# Nanobody substitutions at a surface of bacterial peptide deformylase

The nanobody covers a patch of bacterial peptide deformylase made up of one face of a helix, a loop that runs into a strand, and a neighboring acidic loop. The complexes described here are models, and every binding outcome is a prediction drawn from them.

Target: MAMREIKIYGDPILREKTCLVREITPRTKELIKDMAETMYGSKGVGLAANQIGVDAQIMTVDVGRGLLVLVNPRVLSSFGEESAEEGCLSLPDIRVGVRRAAKVKVEGLNEEGKEVEIEAEGLLARAIQHEIDHLNGILITDRISLARRHLLSSHLKKLEGSSKSLPERR

Starting nanobody: QLQLVESGGGLVQAGGSLRLSCTASGSAYRMGWFRQGPGKEREFVAYILVSIDFAYYADSVKGRFTISRDNAKNTLYLQMNSLKSEDTAVYYCAAGNLYKNEGGVWGKGTRVTVSS

In silico complex, binder last:
Amino acid sequence: MAMREIKIYGDPILREKTCLVREITPRTKELIKDMAETMYGSKGVGLAANQIGVDAQIMTVDVGRGLLVLVNPRVLSSFGEESAEEGCLSLPDIRVGVRRAAKVKVEGLNEEGKEVEIEAEGLLARAIQHEIDHLNGILITDRISLARRHLLSSHLKKLEGSSKSLPERR
Amino acid sequence: QLQLVESGGGLVQAGGSLRLSCTASGSAYRMGWFRQGPGKEREFVAYILVSIDFAYYADSVKGRFTISRDNAKNTLYLQMNSLKSEDTAVYYCAAGNLYKNEGGVWGKGTRVTVSS
Repeated sequence: MAMREIKIYGDPILREKTCLVREITPRTKELIKDMAETMYGSKGVGLAANQIGVDAQIMTVDVGRGLLVLVNPRVLSSFGEESAEEGCLSLPDIRVGVRRAAKVKVEGLNEEGKEVEIEAEGLLARAIQHEIDHLNGILITDRISLARRHLLSSHLKKLEGSSKSLPERR
Repeated sequence: QLQLVESGGGLVQAGGSLRLSCTASGSAYRMGWFRQGPGKEREFVAYILVSIDFAYYADSVKGRFTISRDNAKNTLYLQMNSLKSEDTAVYYCAAGNLYKNEGGVWGKGTRVTVSS
């Protein structure tokens, strides 16, 4: 069991587009296990690999029907629009209304490296879009109006200051 | 076609233990347990992903229930200890991807009644 440190707003890894995973190796499976443990231990609905400092297109989601693992996820199509409040493990104490597609069709690989296709709606669709944004270096603060982002500016500045860390020693 | 058959349900006193089994007619890489109590919606209990050596439990059963699998028998188990009256439910075995029923399979369920 290995809980990983969650990177907070201001850490450069949160703004990078992550790399495609070329092969599901034992190291990849260990990472996915750690991501799941970190997501559940942090009471999160989803997690992207770059939120724990790993430059890889891997995400996990559980909206109450078991763990969903997607590697190299890609949105094939989307439909409709819904707004709902979202929080993020990398943005403590911030919750904002975010407009997203109501339904999405997504493809990717599962934890065994098999191709899967998911048709999602509701919370699942929202969670998948949220985690795919992370893998593209996009945060929920990019999905709100400039006026609303301005209202958060002092909180974001505080988070950015605290995210400066010593070089990683692991 | 994959088929799942649950067994092991029954009547048990609070504080007691029970072991549920689910035999699969073929290979499944993702299996789990769900339950539906009287007048309630179906809820998640536990699942296991063998390929990454990962088991996860609902908060309501964590520490009391243990999910395991016997690959030689294609059988999933749920060991239920320290049973409470709120654990009374029909327990369902499930396999595959359960989102939008894309390749997901459900068993017919086995009833567990916990008496006080």

Residues are numbered sequentially along each chain, without an antibody scheme. At the outset, binder F54 and Y56 lie against the target helix, where binder D53 pairs with K33. Binder R30 and Y47 hydrogen-bond to the backbone of target L67, while binder Y29, L49, S51 and I52 meet the acidic loop at E111 and E112. Each candidate is built from and compared with the incumbent, the best design so far.

## Candidate 1: F54L

F54L is predicted to diminish binding. The binder's phenylalanine rests on target A36, E37, Y40 and L67, a patch that a smaller, nonaromatic leucine may cover less well. The variant has no reliable pose to confirm this.

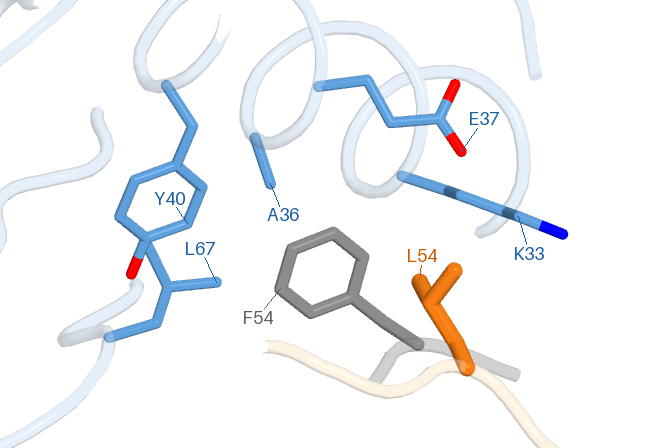
F54L overlaid on the incumbent's pose, with the old side chain gray, the new one orange, and target K33, A36, E37, Y40 and L67 blue. Here and below, any dashes link polar atoms that lie close in one sampled model; the description keeps to bonds found in a majority of the models.

## Candidate 2: Y29W and F54R

Together, Y29W and F54R are computed to be unfavorable. The first enlarges a ring touching target E112, and the second brings a charge to the partly nonpolar patch around target A36 and L67. The new contacts are uncertain, and neither substitution can be blamed alone.

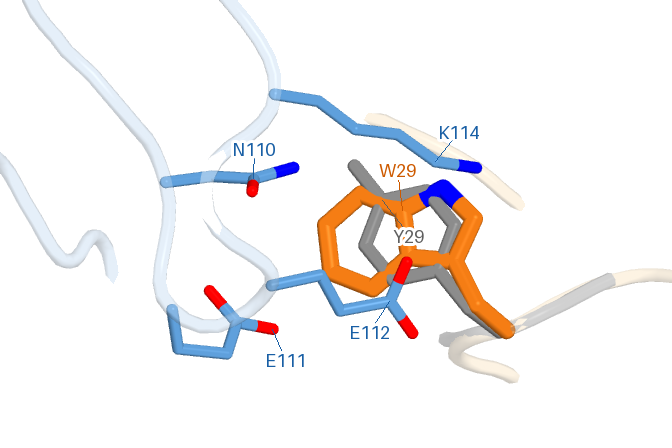
Y29W overlaid on the incumbent's pose, near target N110, E111, E112 and K114.

## Candidate 3: N97F

N97F is expected to hurt binding. The asparagine only grazes target I118, and the variant cannot be placed with confidence, so the contacts leave the result unexplained.

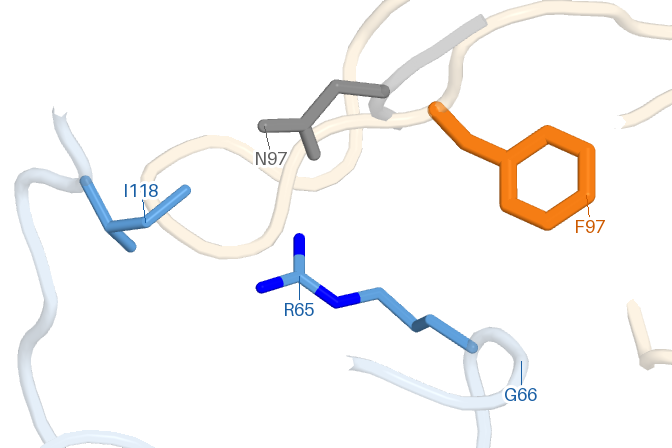
N97F overlaid on the incumbent's pose, with target R65, G66 and I118.

## Candidate 4: L49P

The L49P substitution is predicted to be harmful. Leucine leans against target E111. Proline could give up that contact and distort the binder's backbone, although no dependable pose emerges.

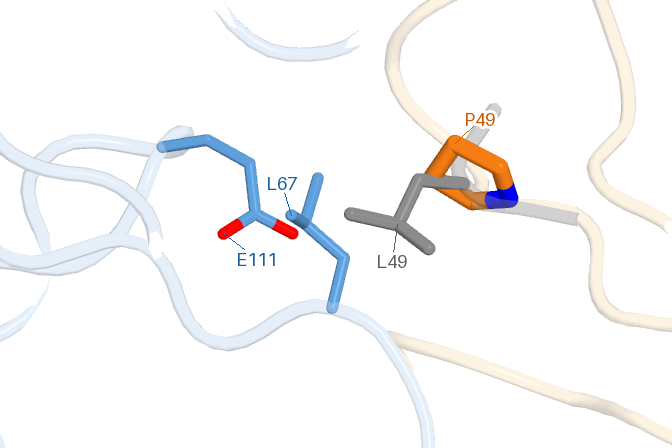
L49P overlaid on the incumbent's pose, beside target L67 and E111.

## Candidate 5: S51N

S51N is computed to be unfavorable. The small serine sits against target E112, possibly with too little room for an amide. Where the asparagine would lie is unresolved.

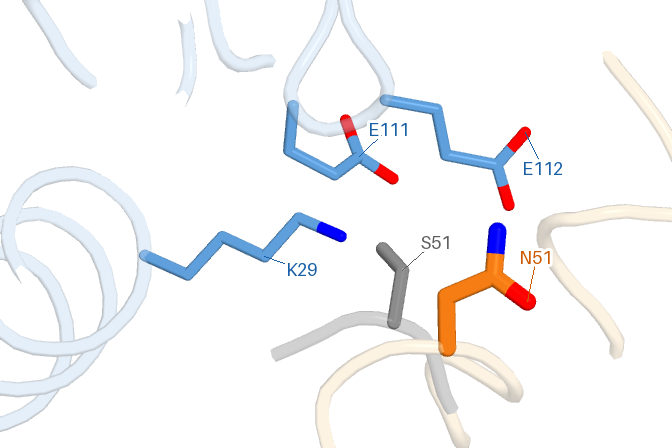
S51N overlaid on the incumbent's pose, with target K29, E111 and E112.

## Candidate 6: L49K

L49K is predicted to diminish binding. Lysine might seem a natural partner for target E111, which the leucine touches, but no reliable pose supports a salt bridge. With proline also disfavored, the position may prefer leucine's nonpolar bulk.

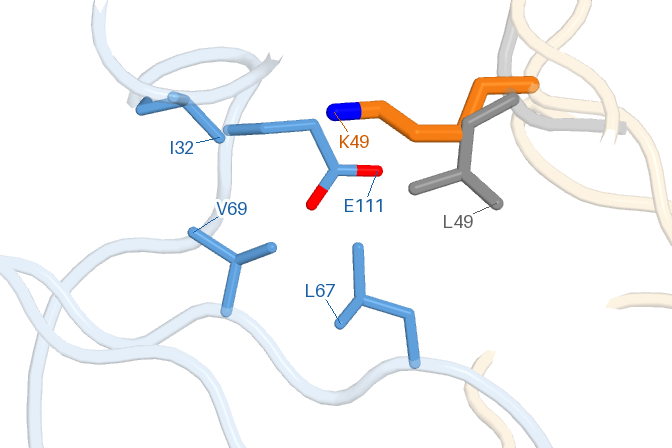
L49K overlaid on the incumbent's pose, among target I32, L67, V69 and E111.

## Candidate 7: F54G

F54G is expected to hurt. Glycine has no side chain to replace the ring that spans the target's helix and L67. The variant's placement is uncertain, but lost packing would fit both this result and that of F54L.

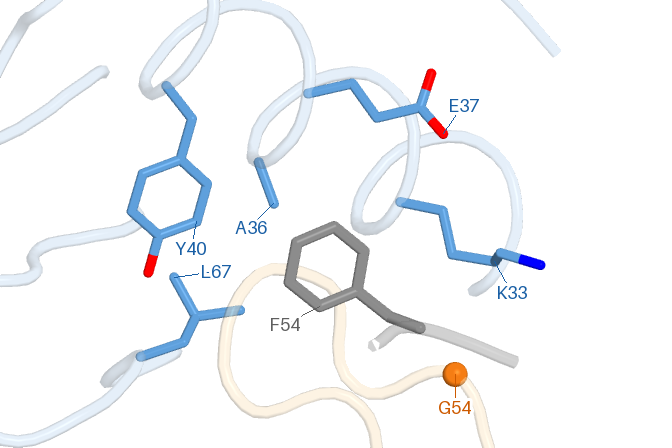
F54G with target K33, A36, E37, Y40 and L67.

## Candidate 8: Y47L

Y47L is predicted to be harmful. The tyrosine hydrogen-bonds to target Y40 and the L67 backbone while lying against G66 and L67. A leucine side chain cannot form those bonds, a plausible cause, though its own contacts are undetermined.

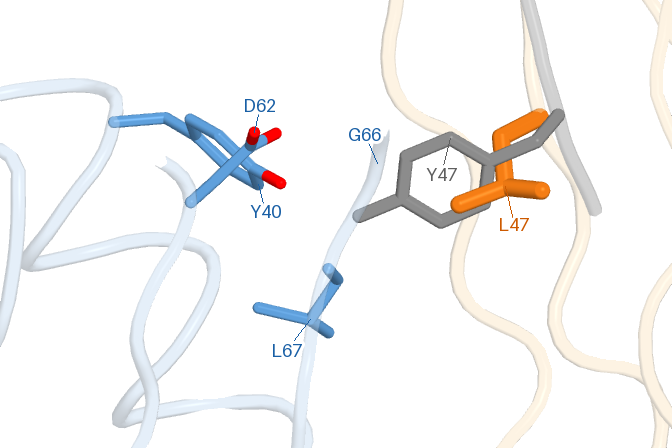
Y47L with target Y40, D62, G66 and L67.

## Candidate 9: S51A

S51A is predicted to be harmless but offers no gain, so the starting design remains the incumbent. Whether alanine keeps the contact with target E112 is unclear, as the pose is unreliable. Alongside S51N, the result suggests that small size matters more here than the hydroxyl.

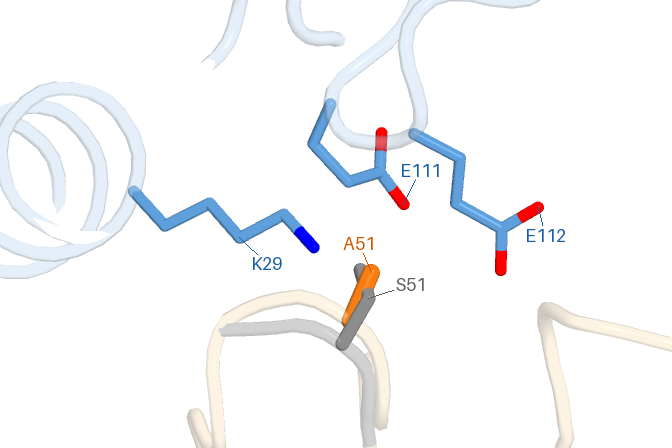
S51A with target K29, E111 and E112.

## Candidate 10: L98I and G103K

The combination of L98I and G103K is predicted to boost binding, and both are carried forward. Where leucine only brushes target R65, isoleucine packs against R65 and L68. Binder position 103 has no persistent target contact before or after.

Binder Y99 also rearranges, leaving target R65, L124 and the G66 backbone to touch L70 and N110 and hydrogen-bond to the V69 backbone. A closer fit along this hydrophobic strand may explain the gain, but the effects of the two substitutions cannot be separated.

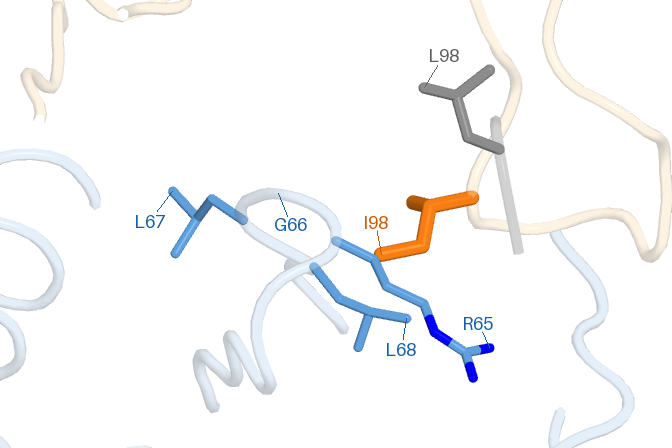
L98I with target R65, G66, L67 and L68.

## Candidate 11: Y29T

Y29T is computed to be favorable and is retained. In the incumbent, the tyrosine hydrogen-bonds to target N110 and E111, whereas threonine bonds to and packs against E112.

Elsewhere, binder K100 gains packing with target E119, and binder N101 reaches target V116 and bonds to the E115 backbone, while binder Y99 loses target L70. The shorter polar side chain may let the nanobody settle against this second strand while still engaging the acidic loop.

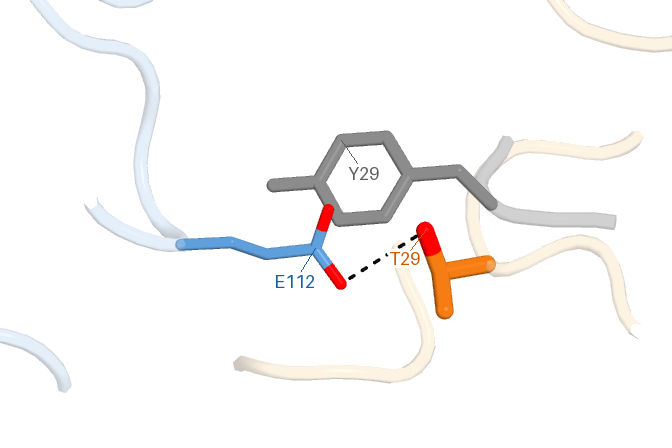
Y29T beside target E112, with the earlier binder overlaid on the new pose.

## Candidate 12: N97F

On this incumbent, N97F is expected to help, and it is kept. Neither side chain contacts the target consistently, and the only new contact is between binder L49 and target L67. An indirect effect on the binder's loop is possible, but the contacts do not establish one. The same substitution is computed to be unfavorable in the starting design, so its value appears to depend on the surrounding sequence.

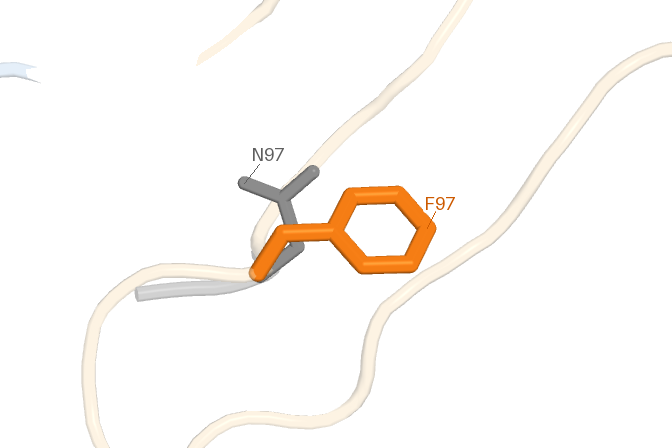
N97F, with no target residue near enough to be drawn.

## Candidate 13: R30N

R30N is predicted to diminish binding sharply. Arginine hydrogen-bonds to the target L67 backbone and forms a salt bridge with E111, whereas the shorter, neutral asparagine scarcely reaches E111. The pose shifts, parting binder I98 from target L68 and binder Y99 from target V69 and N110. Arginine's length and charge probably help hold the wider interface in register.

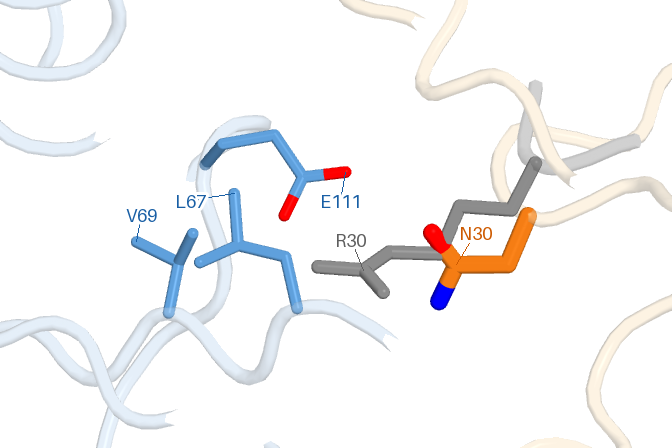
R30N with target L67, V69 and E111.

## Candidate 14: K100L

K100L is computed to be roughly neutral and is not adopted. Lysine packs against target E117 and E119, with a backbone-to-backbone hydrogen bond to the former and a salt bridge to the latter. In a shifted pose, leucine instead bonds through its backbone to that of target R65.

Binder T29 loses target E112, and binder D53 its salt bridge with target K33, but binder Y47 regains its contacts with target Y40, G66 and L67. These exchanges may offset one another.

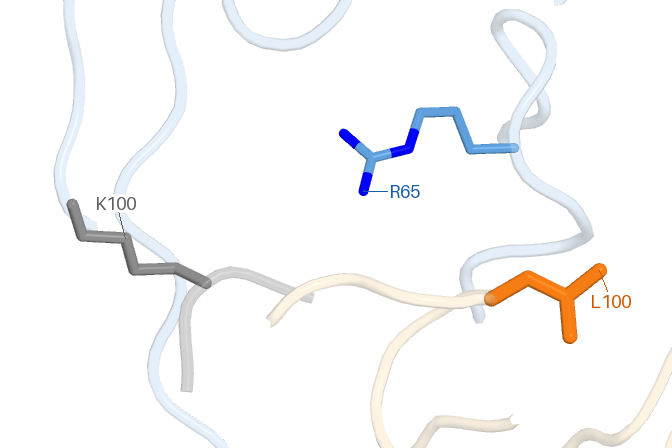
K100L beside target R65, with the earlier binder overlaid on the new pose.

## Candidate 15: Y99L

Y99L is expected to hurt considerably. Tyrosine lies against target L68, N110 and V116 and hydrogen-bonds to the V69 backbone, while leucine touches only I118. Binder Y56 also loses target L67, and binder K100 its backbone bond with target E117. Renewed contacts from binder Y47 apparently cannot compensate, suggesting that a ring with a polar tip suits this site between the target's strands.

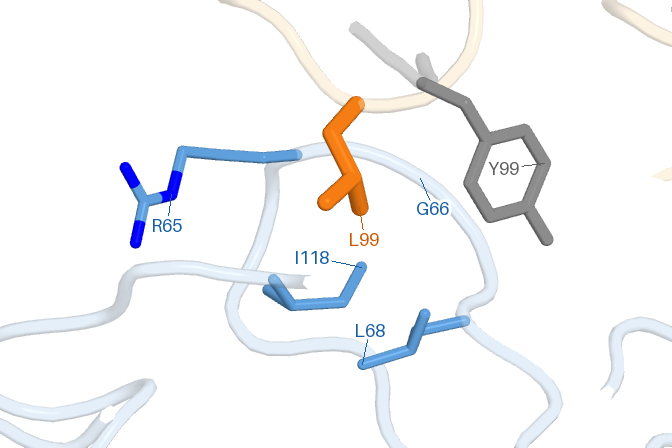
Y99L with target R65, G66, L68 and I118, with the earlier binder overlaid on the new pose.

## Candidate 16: F54G

In the present background, F54G is predicted to be very harmful. Phenylalanine covers target K33, A36, E37, Y40 and L67, and glycine keeps no lasting contact. Binder Y56 picks up target A36 but loses its bond to the L67 backbone, and binder K100 stops packing against target E117. As with the earlier substitutions here, loss of the broad aromatic surface is the likely cause.

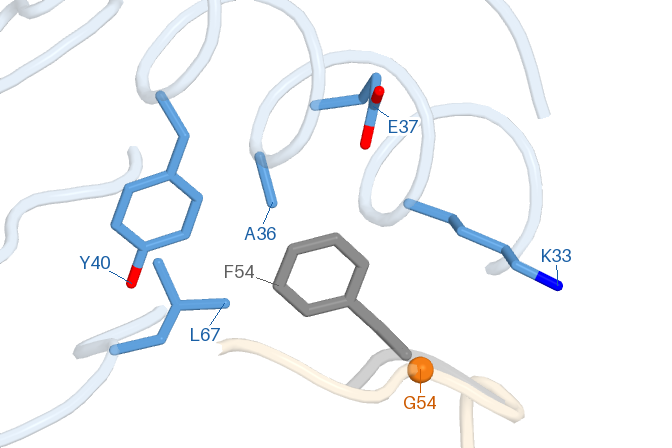
F54G with target K33, A36, E37, Y40 and L67.

## Candidate 17: S51H and Y56W

Pairing S51H with Y56W is computed to be strongly unfavorable. The serine touches target E112, while the tyrosine rests on target Y40, G66 and L67 and bonds to the L67 backbone. Both replacements add bulk and remove a hydroxyl. Crowding is plausible, but the variant has no trustworthy pose, and either change could be responsible.

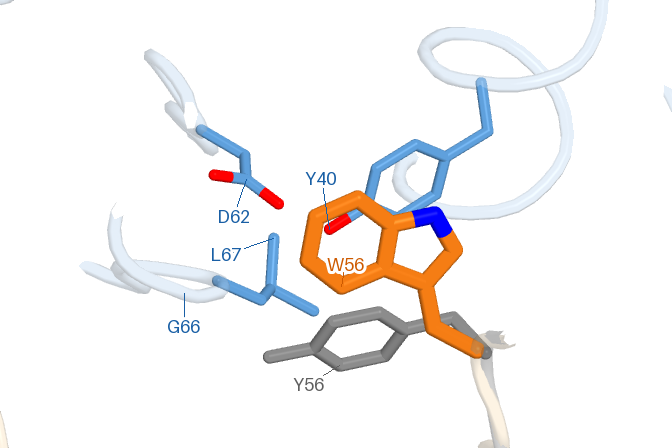
Y56W overlaid on the incumbent's pose, with target Y40, D62, G66 and L67.

## Candidate 18: I52D and Y99W

I52D and Y99W together are predicted to diminish binding greatly. The isoleucine packs against target K29 and E111, and aspartate could be repelled by the latter. Tryptophan may fit poorly among target L68, N110 and V116, or miss tyrosine's bond to the V69 backbone. With no reliable pose and neither change tested alone, both explanations remain tentative.

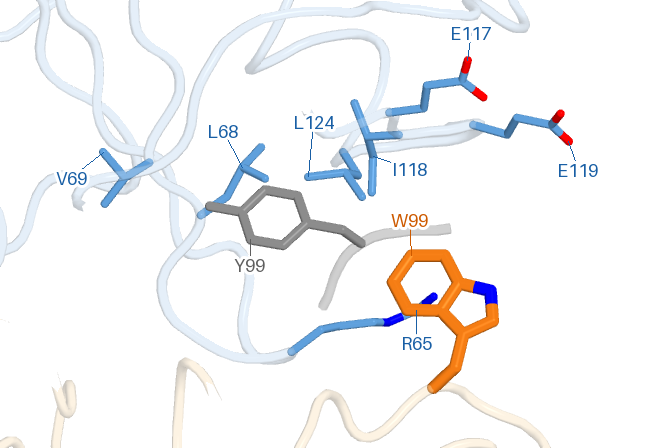
Y99W overlaid on the incumbent's pose, with target R65, L68, V69, E117, I118, E119 and L124.

## The design with Y29T, N97F, L98I and G103K

The best design overall is candidate 12, which carries Y29T, N97F, L98I and G103K. It is predicted to bind far better than the starting nanobody, with moderate confidence in the modeled interface.

Final nanobody: QLQLVESGGGLVQAGGSLRLSCTASGSATRMGWFRQGPGKEREFVAYILVSIDFAYYADSVKGRFTISRDNAKNTLYLQMNSLKSEDTAVYYCAAGFIYKNEKGVWGKGTRVTVSS

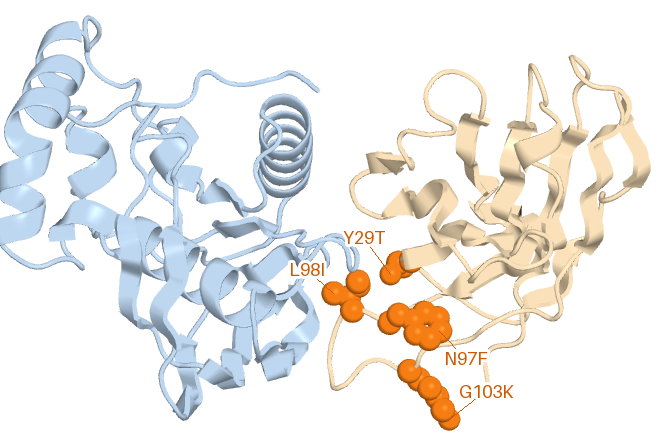
The whole final complex, with the target pale blue, the binder pale orange, and side chains that differ from the start as orange spheres.

## What this target wants from a binder

The predictions favor three main anchors on the binder. F54 lays an aromatic ring across the target's helix and L67. R30 supplies a long, positive side chain linking target E111 to the L67 backbone. Y99 combines ring packing between the target's strands with a hydrogen bond to the V69 backbone.

Around these, the favored design has compact T29 and S51 beside target E112, nonpolar L49 and I52 against target E111, and I98 on target L68, although I98 is tested only with K103. Binder Y56 covers target Y40 and L67, and binder D53, never varied, pairs with target K33. Binder K100 and N101 hydrogen-bond to the backbone of the target strand containing E117, though position 100 tolerates leucine in a shifted pose.

The predictions argue against shortening the anchors, enlarging binder position 51, or placing proline or lysine at position 49. They also disfavor the tested pairs that introduce tryptophan. Some preferences may be specific to a background: Y47 is favored over leucine in the starting design yet lies outside the final interface, and F97 is predicted to help only after other substitutions are in place.